Biochemist: The target is a DRBM domain-containing protein from Pleocyemata, possibly just one domain of it. The binder is a nanobody, numbered sequentially along its chain.

Target: MKAESNFPFQSTEPVKVPNPAKQVPEGAASMHPVMVLHQMKPGLLYNTNQTTRDNKSFFTVTADIDGKEFSGKGTNVKKAKFFLANTAILGLYGVESTFEISA

Starting nanobody: QVQLQESGGGLVQAGGSLRLSCAASGSIDYIYRMGWYRQAPGKQRELVAVIDSGVIYYADSVKGRFTISRDNAKNTVYLQMDSLRPEDTAVYYCNAVLFEDGYKRYWGQGTQVTVSS

Co-folded model of the target and the binder:
């Protein structure tokens, strides 16, 4: 079952209230993009894969959102999710994030 | 260090077209996103168009008139601007976001676009 790292990084926590006509949060551009994405898409599931090449680890996170696949890549899962969410909120909601993650 | 160089600006009559180019050079590992912003005199800089590996986004004011594209082999982004209006007059800035800790952003020096009536 394992060609690469294959522990799916999924959360299935109960989402209390469906939001059929959600609005983008005020100040979304200055919020953490993953938080913005989760507010818009509660219960979103991510898939995570790890690849090691030349003694370097790379993580790829993917998610299907509204029939479109988004992906992010980084040196750890947190950065890969940030990258994915940054791309997704721009493409889905027109939010150009100015949030910066620390090293 | 990465440098961005814009070109293709100029003076054009309303209804005309221009094509902007922005080439990235220097110590480039991986460019995640490239885009165009603009700033008219006395106004705040605004996003015009962005392209990354999975998304193309346009500001509403330019949608249908501007087309962004990218040549990854040349680390170059283009902005085709058609049906230009005097309101498009601005300094256009290239922006790139690189894959690094903190996702560092780089800016070009800008190229002037002037649309006369």
């Amino acid at each position: 079952m394992k060609a690469e790292s294959n522990f799916p990084f999924q959360s299935t926590e109960p989402v209390k209230v469906p939001n059929p006509a959600k609005q983008v949060p005020e100040g979304a551009a200055s919020m953490h993009p993953v938080m913005v994405l989760h507010q818009m898409k509660p219960g979103l599931l991510y898939n995570t894969n790890q690849t090691t090449r030349d003694n370097k680890s790379f993580f790829t996170v993917t998610a299907d959102i509204d029939g479109k696949e988004f992906s992010g890549k980084g040196t750890n899962v947190k950065k890969a999710k940030f990258f994915l969410a940054n791309t997704a909120i721009l493409g889905l909601y027109g939010v150009e994030s100015t949030f910066e993650i620390s090293a | 260090q990465v440098q961005l160089q814009e070109s293709g600006g100029g003076l054009v009559q309303a209804g005309g077209s221009l094509r902007l180019s922005c080439a990235a050079s220097g110590s480039i590992d991986y460019i995640y996103r490239m885009g165009w912003y603009r700033q008219a005199p006395g106004k705040q800089r605004e996003l015009v168009a962005v392209i990354d590996s999975g998304v193309i986004y346009y500001a509403d004011s330019v949608k249908g008139r501007f087309t962004i594209s990218r040549d990854n082999a040349k680390n170059t982004v283009y902005l085709q601007m058609d049906s230009l209006r005097p309101e498009d007059t601005a300094v256009y800035y290239c922006n790139a976001v690189l894959f690094e800790d903190g996702y560092k952003r780089y800016w070009g020096q800008g190229t002037q676009v002037t649309v006369s009536s």

Where is the site?

Structural biologist: It spans the target's helical face from K78 to G91, the neighboring strands, and loop residues including E96. Every structure here, and every gain, loss or tie, is a computational estimate rather than a measurement. Each trial modifies the best design so far, called the parent.

Biochemist: The first trial combines V55->A and F99->E. In the parent, V55 in CDR2 rests on the target's T87, L90 and G91, and F99 in CDR3 on its K73 and G74.

Structural biologist: That is expected to reduce affinity. No reliable binding mode emerges. Both substitutions remove nonpolar surface, so either could be responsible.

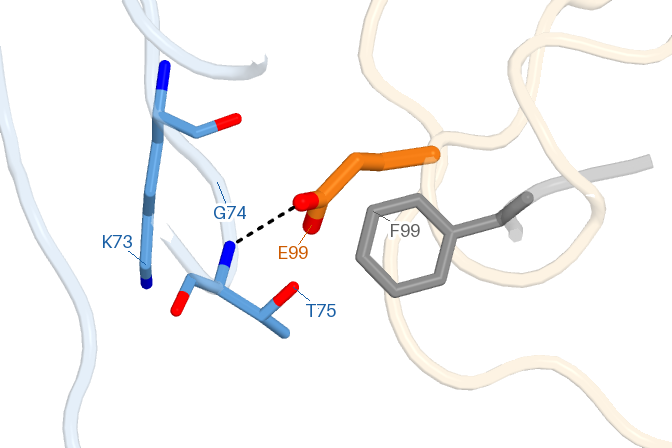
F99->E near the target's K73, G74 and T75, with the old side chain gray, the new one orange and target residues blue. The close-ups each come from a single predicted structure, whose polar contacts are dashed; the description keeps to bonds found in a majority of the models.

Biochemist: What about Y57->L with G102->D? Y57 lies against the target's L90 and G94, while G102 grazes its I101.

Structural biologist: Predicted affinity is essentially unchanged, so the parent stays. Both new residues keep those contacts, suggesting that leucine can cover this patch about as well as a ring.

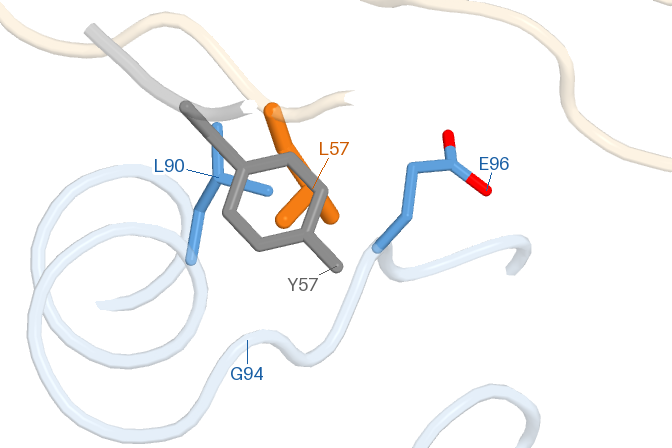
Y57->L beside the target's L90, G94 and E96.

Biochemist: Next come D101->N and R105->Y. These CDR3 residues form salt bridges with the target's K79 and E96, respectively.

Structural biologist: The result is a predicted loss, with no dependable pose. Removing the paired charges is a plausible cause, though their contributions cannot be separated.

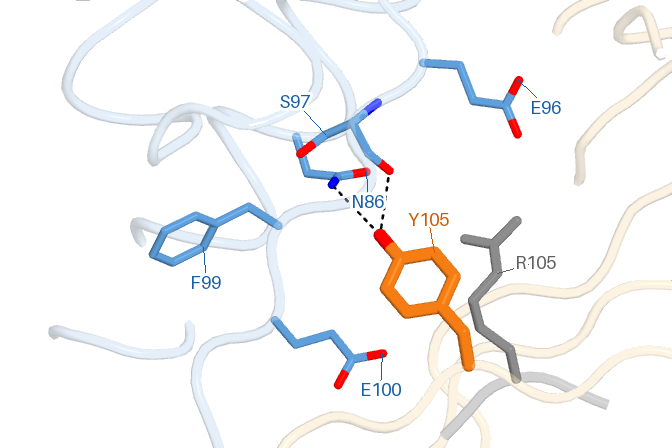
R105->Y among the target's N86, E96, S97, F99 and E100.

Biochemist: And F99->D alone, replacing the ring against the target's K73 and G74?

Structural biologist: It is expected to be a weaker binder, and its placement is uncertain. As with glutamate, the nearby lysine apparently cannot make an acid a substitute for the ring's broad surface.

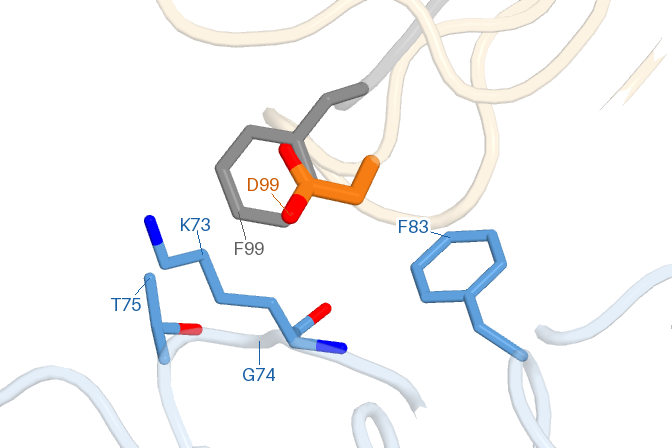
F99->D near the target's K73, G74, T75 and F83.

Biochemist: Now take G54->T with F99->Y. G54 in CDR2 has no consistent contact, and F99 still lies on the target's K73 and G74.

Structural biologist: The pair is expected to enhance affinity and becomes the parent. The nanobody repositions, with T54 against the target's F70 and T87 and its backbone hydrogen-bonded to K68. Y99 meets the target's K73 and F83, and Y30 reaches its F58. Adding a side chain at 54 while retaining a ring at 99 probably extends the interface, but neither earns the credit alone.

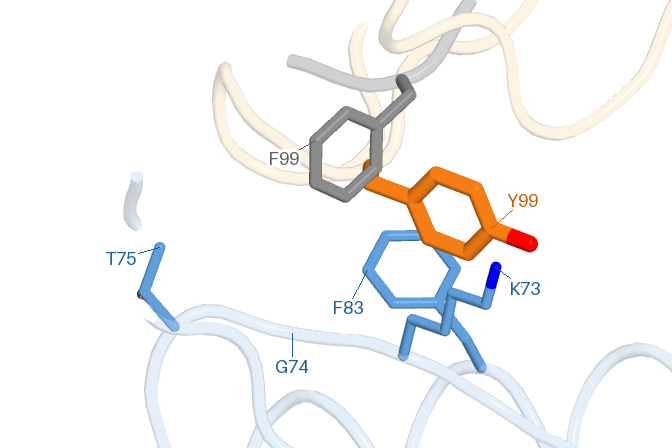
F99->Y with the target's K73, G74, T75 and F83.

Biochemist: What of Y32->N and G102->P? Y32 in CDR1 leans on the target's F83 and hydrogen-bonds with F83, N86 and T87. G102 makes a backbone hydrogen bond with the target's I101.

Structural biologist: This brings a large predicted gain, and both are kept. The binder resettles: N32 hydrogen-bonds to the target's K73 backbone while still touching F83, and P102 nestles against its K79 and F82. The binder's D29 also gains a salt bridge to K56. The smaller asparagine may let CDR1 approach the strands, while proline may stiffen CDR3.

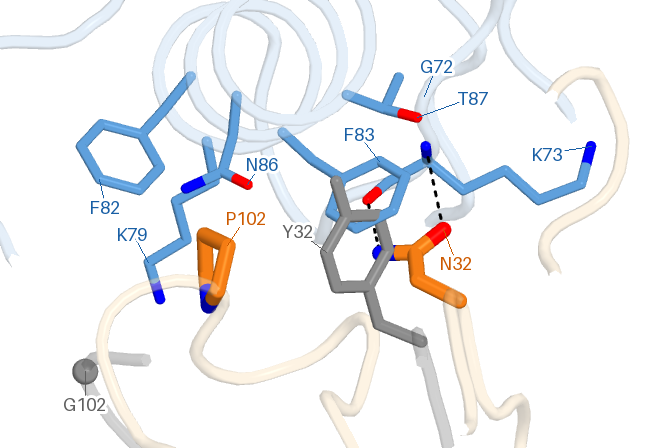
Y32->N and G102->P amid the target's K73, K79, F82, F83, N86 and T87.

Biochemist: Then come E100->Y and Y103->E. The binder's E100 touches the target's T75 and bonds through its backbone to K79. Y103 sits against the target's F82 and I101.

Structural biologist: Affinity is expected to fall sharply, and no convincing complex forms in the model. A charge facing those hydrophobic residues could be costly, although the substitution at 100 may contribute.

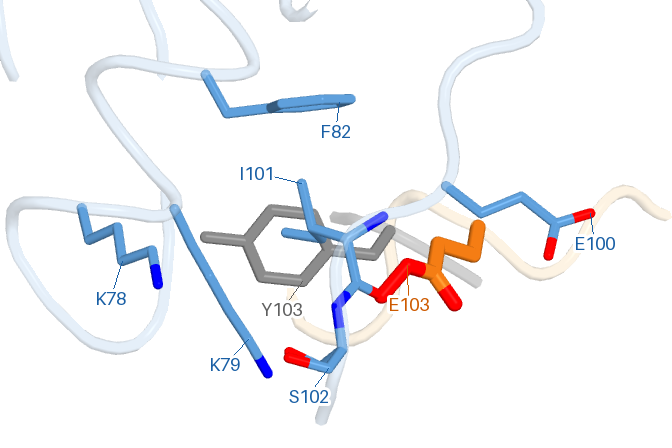
Y103->E near the target's K78, K79, F82 and I101.

Biochemist: How about D29->Y with R33->T? D29 pairs with the target's K56, while R33 lies along its F83 and hydrogen-bonds to N86.

Structural biologist: The design is inferior by the score. Y29 finds the target's F58 but gives up the salt bridge, and T33 only brushes T87. Losing the charge pair, arginine's reach, or both could explain it.

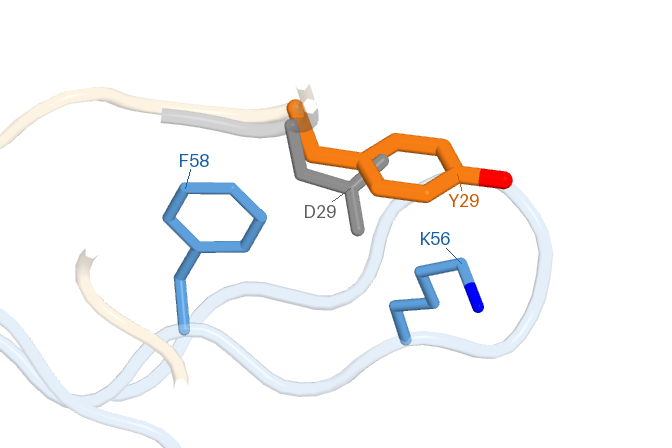
D29->Y beside the target's K56 and F58.

Biochemist: Consider T54->R. The threonine now lies along the target's E69, F70 and S71, hydrogen-bonding to the S71 backbone.

Structural biologist: Weaker binding is predicted. Arginine scarcely reaches E69, and the binder's D52 loses its contacts with F83 and T87. A long side chain seems to fit poorly against this strand, even with an acid nearby.

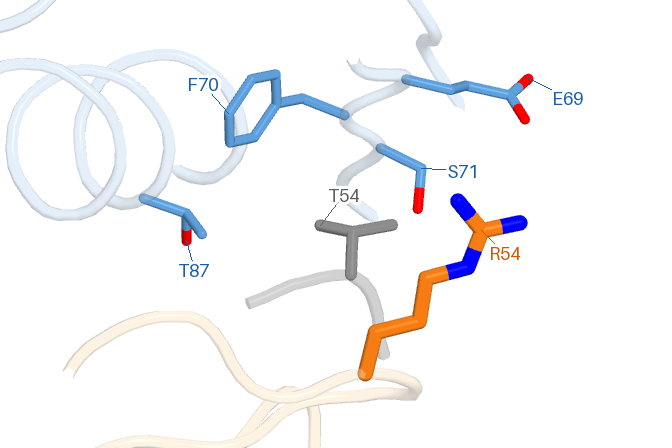
T54->R near the target's E69, F70, S71 and T87.

Biochemist: And V50->L with P102->S? V50 skims the target's L90, and P102 rests against its K79 and F82.

Structural biologist: That gives a large predicted loss. L50 still only skims L90, and S102 makes just glancing contact with the helix. Losing proline's snug fit may matter, though leucine could share the blame.

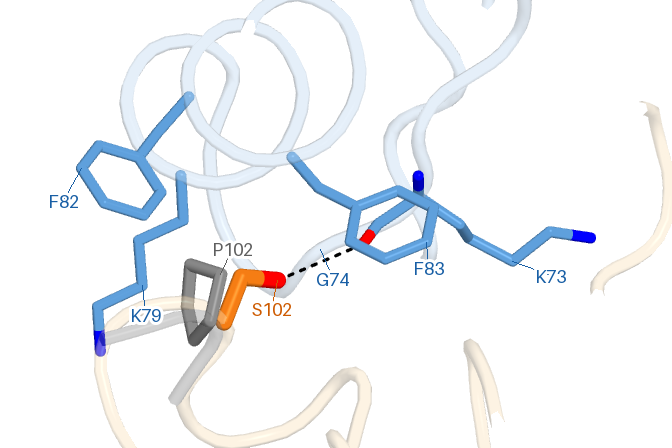
P102->S among the target's K73, G74, K79, F82 and F83.

Biochemist: What does T54->I do to threonine's hold on the target's E69 to S71?

Structural biologist: It is expected to be a much weaker binder. Isoleucine touches only S71, without the hydrogen bond. Since both residues are branched, threonine's hydroxyl or smaller size probably makes the difference.

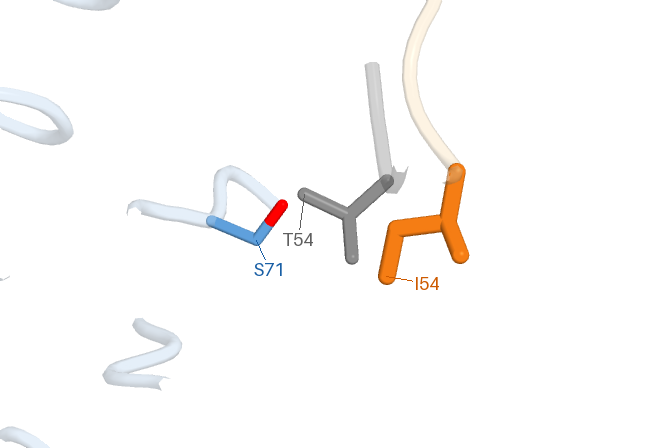
T54->I by the target's S71, with the old binder superimposed on the new pose.

Biochemist: Suppose P102->A comes alone, replacing the ring against the target's K79 and F82.

Structural biologist: It is expected to reduce affinity. Alanine keeps K79 but loses F82, and the binder's E100 loses its backbone bond to K79, although D101 gains a salt bridge there. Proline likely supplies both contact surface and loop shape.

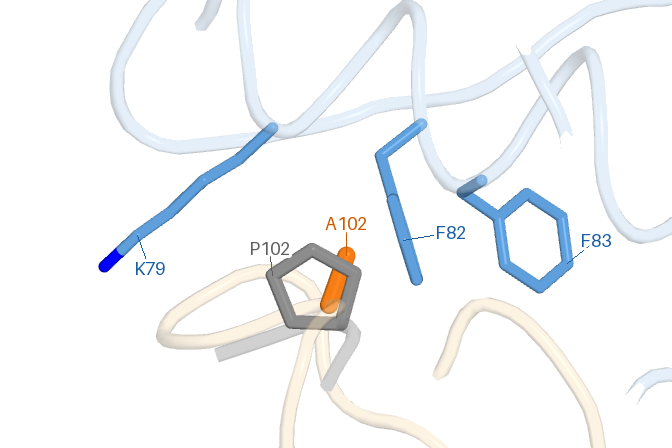
P102->A beside the target's K79, F82 and F83.

Biochemist: Next is K104->R, at a CDR3 position with no lasting target contact.

Structural biologist: The prediction is about level, and the parent is retained. Arginine makes no lasting contact either, so exchanging these positive side chains probably matters little.

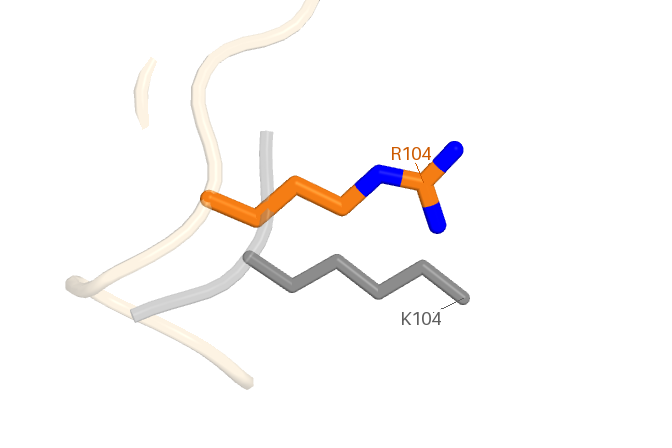
K104->R, with no target residue close enough to draw.

Biochemist: What about Y30->W and P102->W? Y30 contacts the target's F58 and K73, and P102 its K79 and F82.

Structural biologist: The predicted loss is large, and the binder cannot be placed with confidence. Either tryptophan might crowd the interface, and proline's constraint on the loop is gone too.

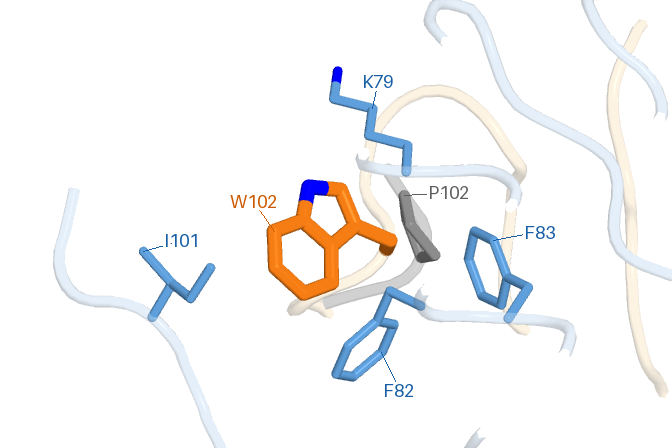
P102->W near the target's K79, F82, F83 and I101.

Biochemist: And Y103->F, where tyrosine lies against the target's F82 and I101?

Structural biologist: By the score it is inferior. The ring keeps F82 but trades I101 for the target's F99 and E100, while the binder's R33 and D52 lose contact with F83. The hydroxyl may help orient the ring, though no hydrogen bond is evident to explain that.

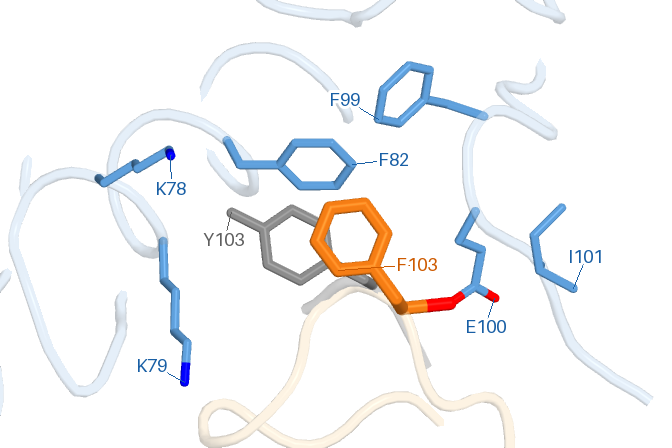
Y103->F among the target's K78, K79, F82, F99, E100 and I101.

Biochemist: Take Y30->S with D52->Q. Y30 meets the target's F58 and K73, while D52 touches its F83 and hydrogen-bonds to T87.

Structural biologist: Much weaker binding is expected. The nanobody moves, and although Q52 bonds to T87 and the F83 backbone, S30 has no stable contact. The binder's D29 and N32 also let go of K56 and K73. CDR1 seems to lose its grip on the strands, through either substitution or both.

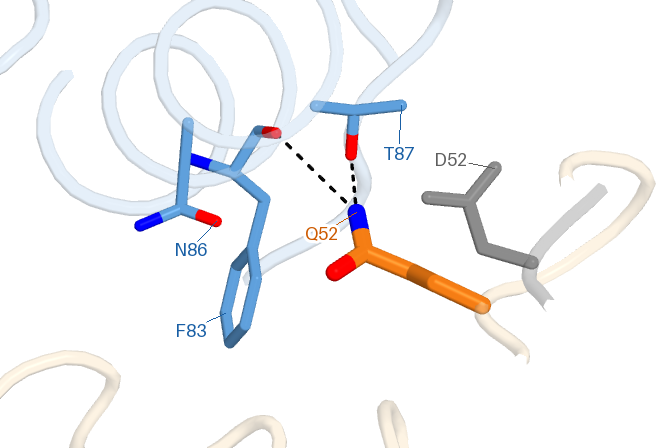
D52->Q with the target's F83, N86 and T87.

Biochemist: Now V97->I, at a CDR3 residue touching the target's F83.

Structural biologist: This is expected to be a stronger binder, and it becomes the parent. I97 keeps the F83 contact, while V55 gains the target's T87 and L47 loses its L90. The extra carbon plausibly fills space beside the aromatic ring.

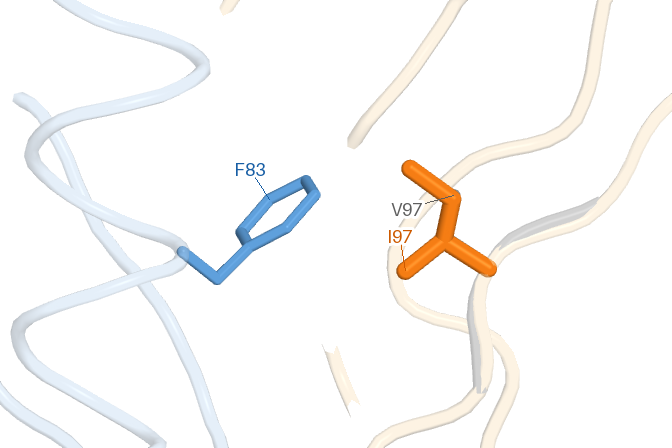
V97->I next to the target's F83.

Biochemist: What happens with R33->K? Arginine lies along the target's F83 and hydrogen-bonds to its N86.

Structural biologist: It is expected to reduce affinity greatly. Lysine keeps both contacts and adds a salt bridge to the target's E96, though the binder's D29, T54 and E100 each lose a contact. That hardly explains so large an effect. Arginine's flat guanidinium group may seat the binder in a way that neither lysine nor threonine can.

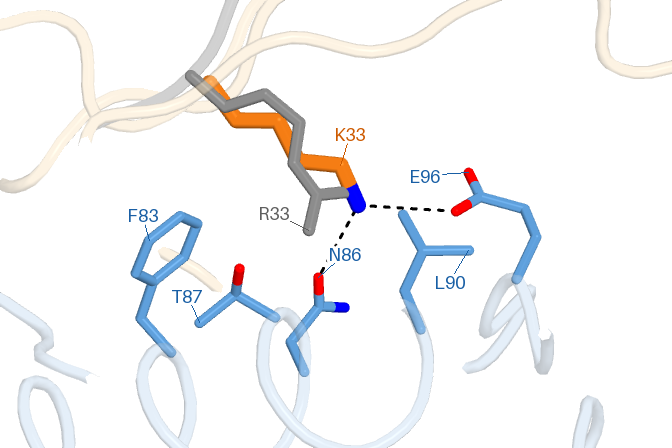
R33->K amid the target's F83, N86, T87, L90 and E96.

Biochemist: And N32->F with T54->Q? N32 bonds to the target's K73 backbone and touches F83. T54 lies along its E69 to S71, with a backbone bond to K68.

Structural biologist: A large loss is predicted. The binder reorients, with F32 against the target's F83, N86 and T87 but no longer bonded to K73. Q54 holds only S71. Both substitutions add bulk where compact polar residues seem to fit, and either could pull the binder off the strands.

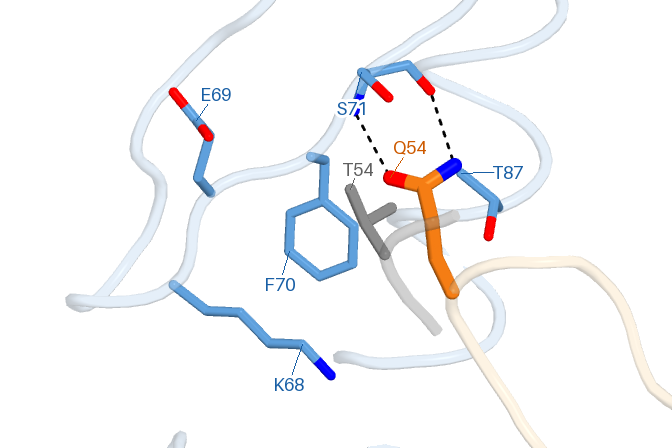
T54->Q near the target's K68, E69, F70, S71 and T87.

Biochemist: Which design is best overall?

Structural biologist: The one carrying Y32->N, G54->T, V97->I, F99->Y and G102->P. It is expected to be a much stronger binder than the start, and its interface is modelled with confidence.

Final nanobody: QVQLQESGGGLVQAGGSLRLSCAASGSIDYINRMGWYRQAPGKQRELVAVIDSTVIYYADSVKGRFTISRDNAKNTVYLQMDSLRPEDTAVYYCNAILYEDPYKRYWGQGTQVTVSS

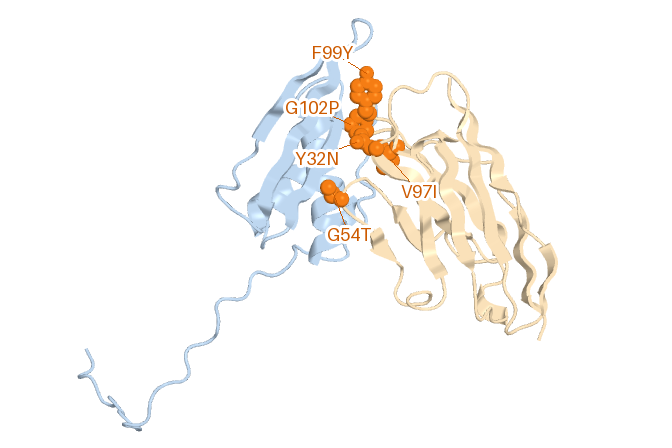
The final complex, with the target pale blue, the binder pale orange and side chains that differ from the start as orange spheres.

Biochemist: So what does this target want from a binder?

Structural biologist: The predictions favor gripping the helix and the adjacent strands together. The target's F83 is central, surrounded by the binder's N32, R33, D52 and I97. Arginine is preferred over lysine at 33, and isoleucine over valine at 97. Proline at 102 and tyrosine at 103 cover the target's F82, while V55 and Y57 cover the patch from T87 to G94.

Along the strands, the predictions favor small, hydrogen-bonding threonine at 54 and an aromatic ring at 99. Asparagine at 32, tyrosine at 30 and aspartate at 29, facing the target's K56, also look suitable, though each is tested only alongside another substitution.

Avoid acids at 99, larger side chains at 54, and replacing P102 or Y103. Even conservative substitutions can cost predicted affinity, and a new salt bridge does not guarantee a gain.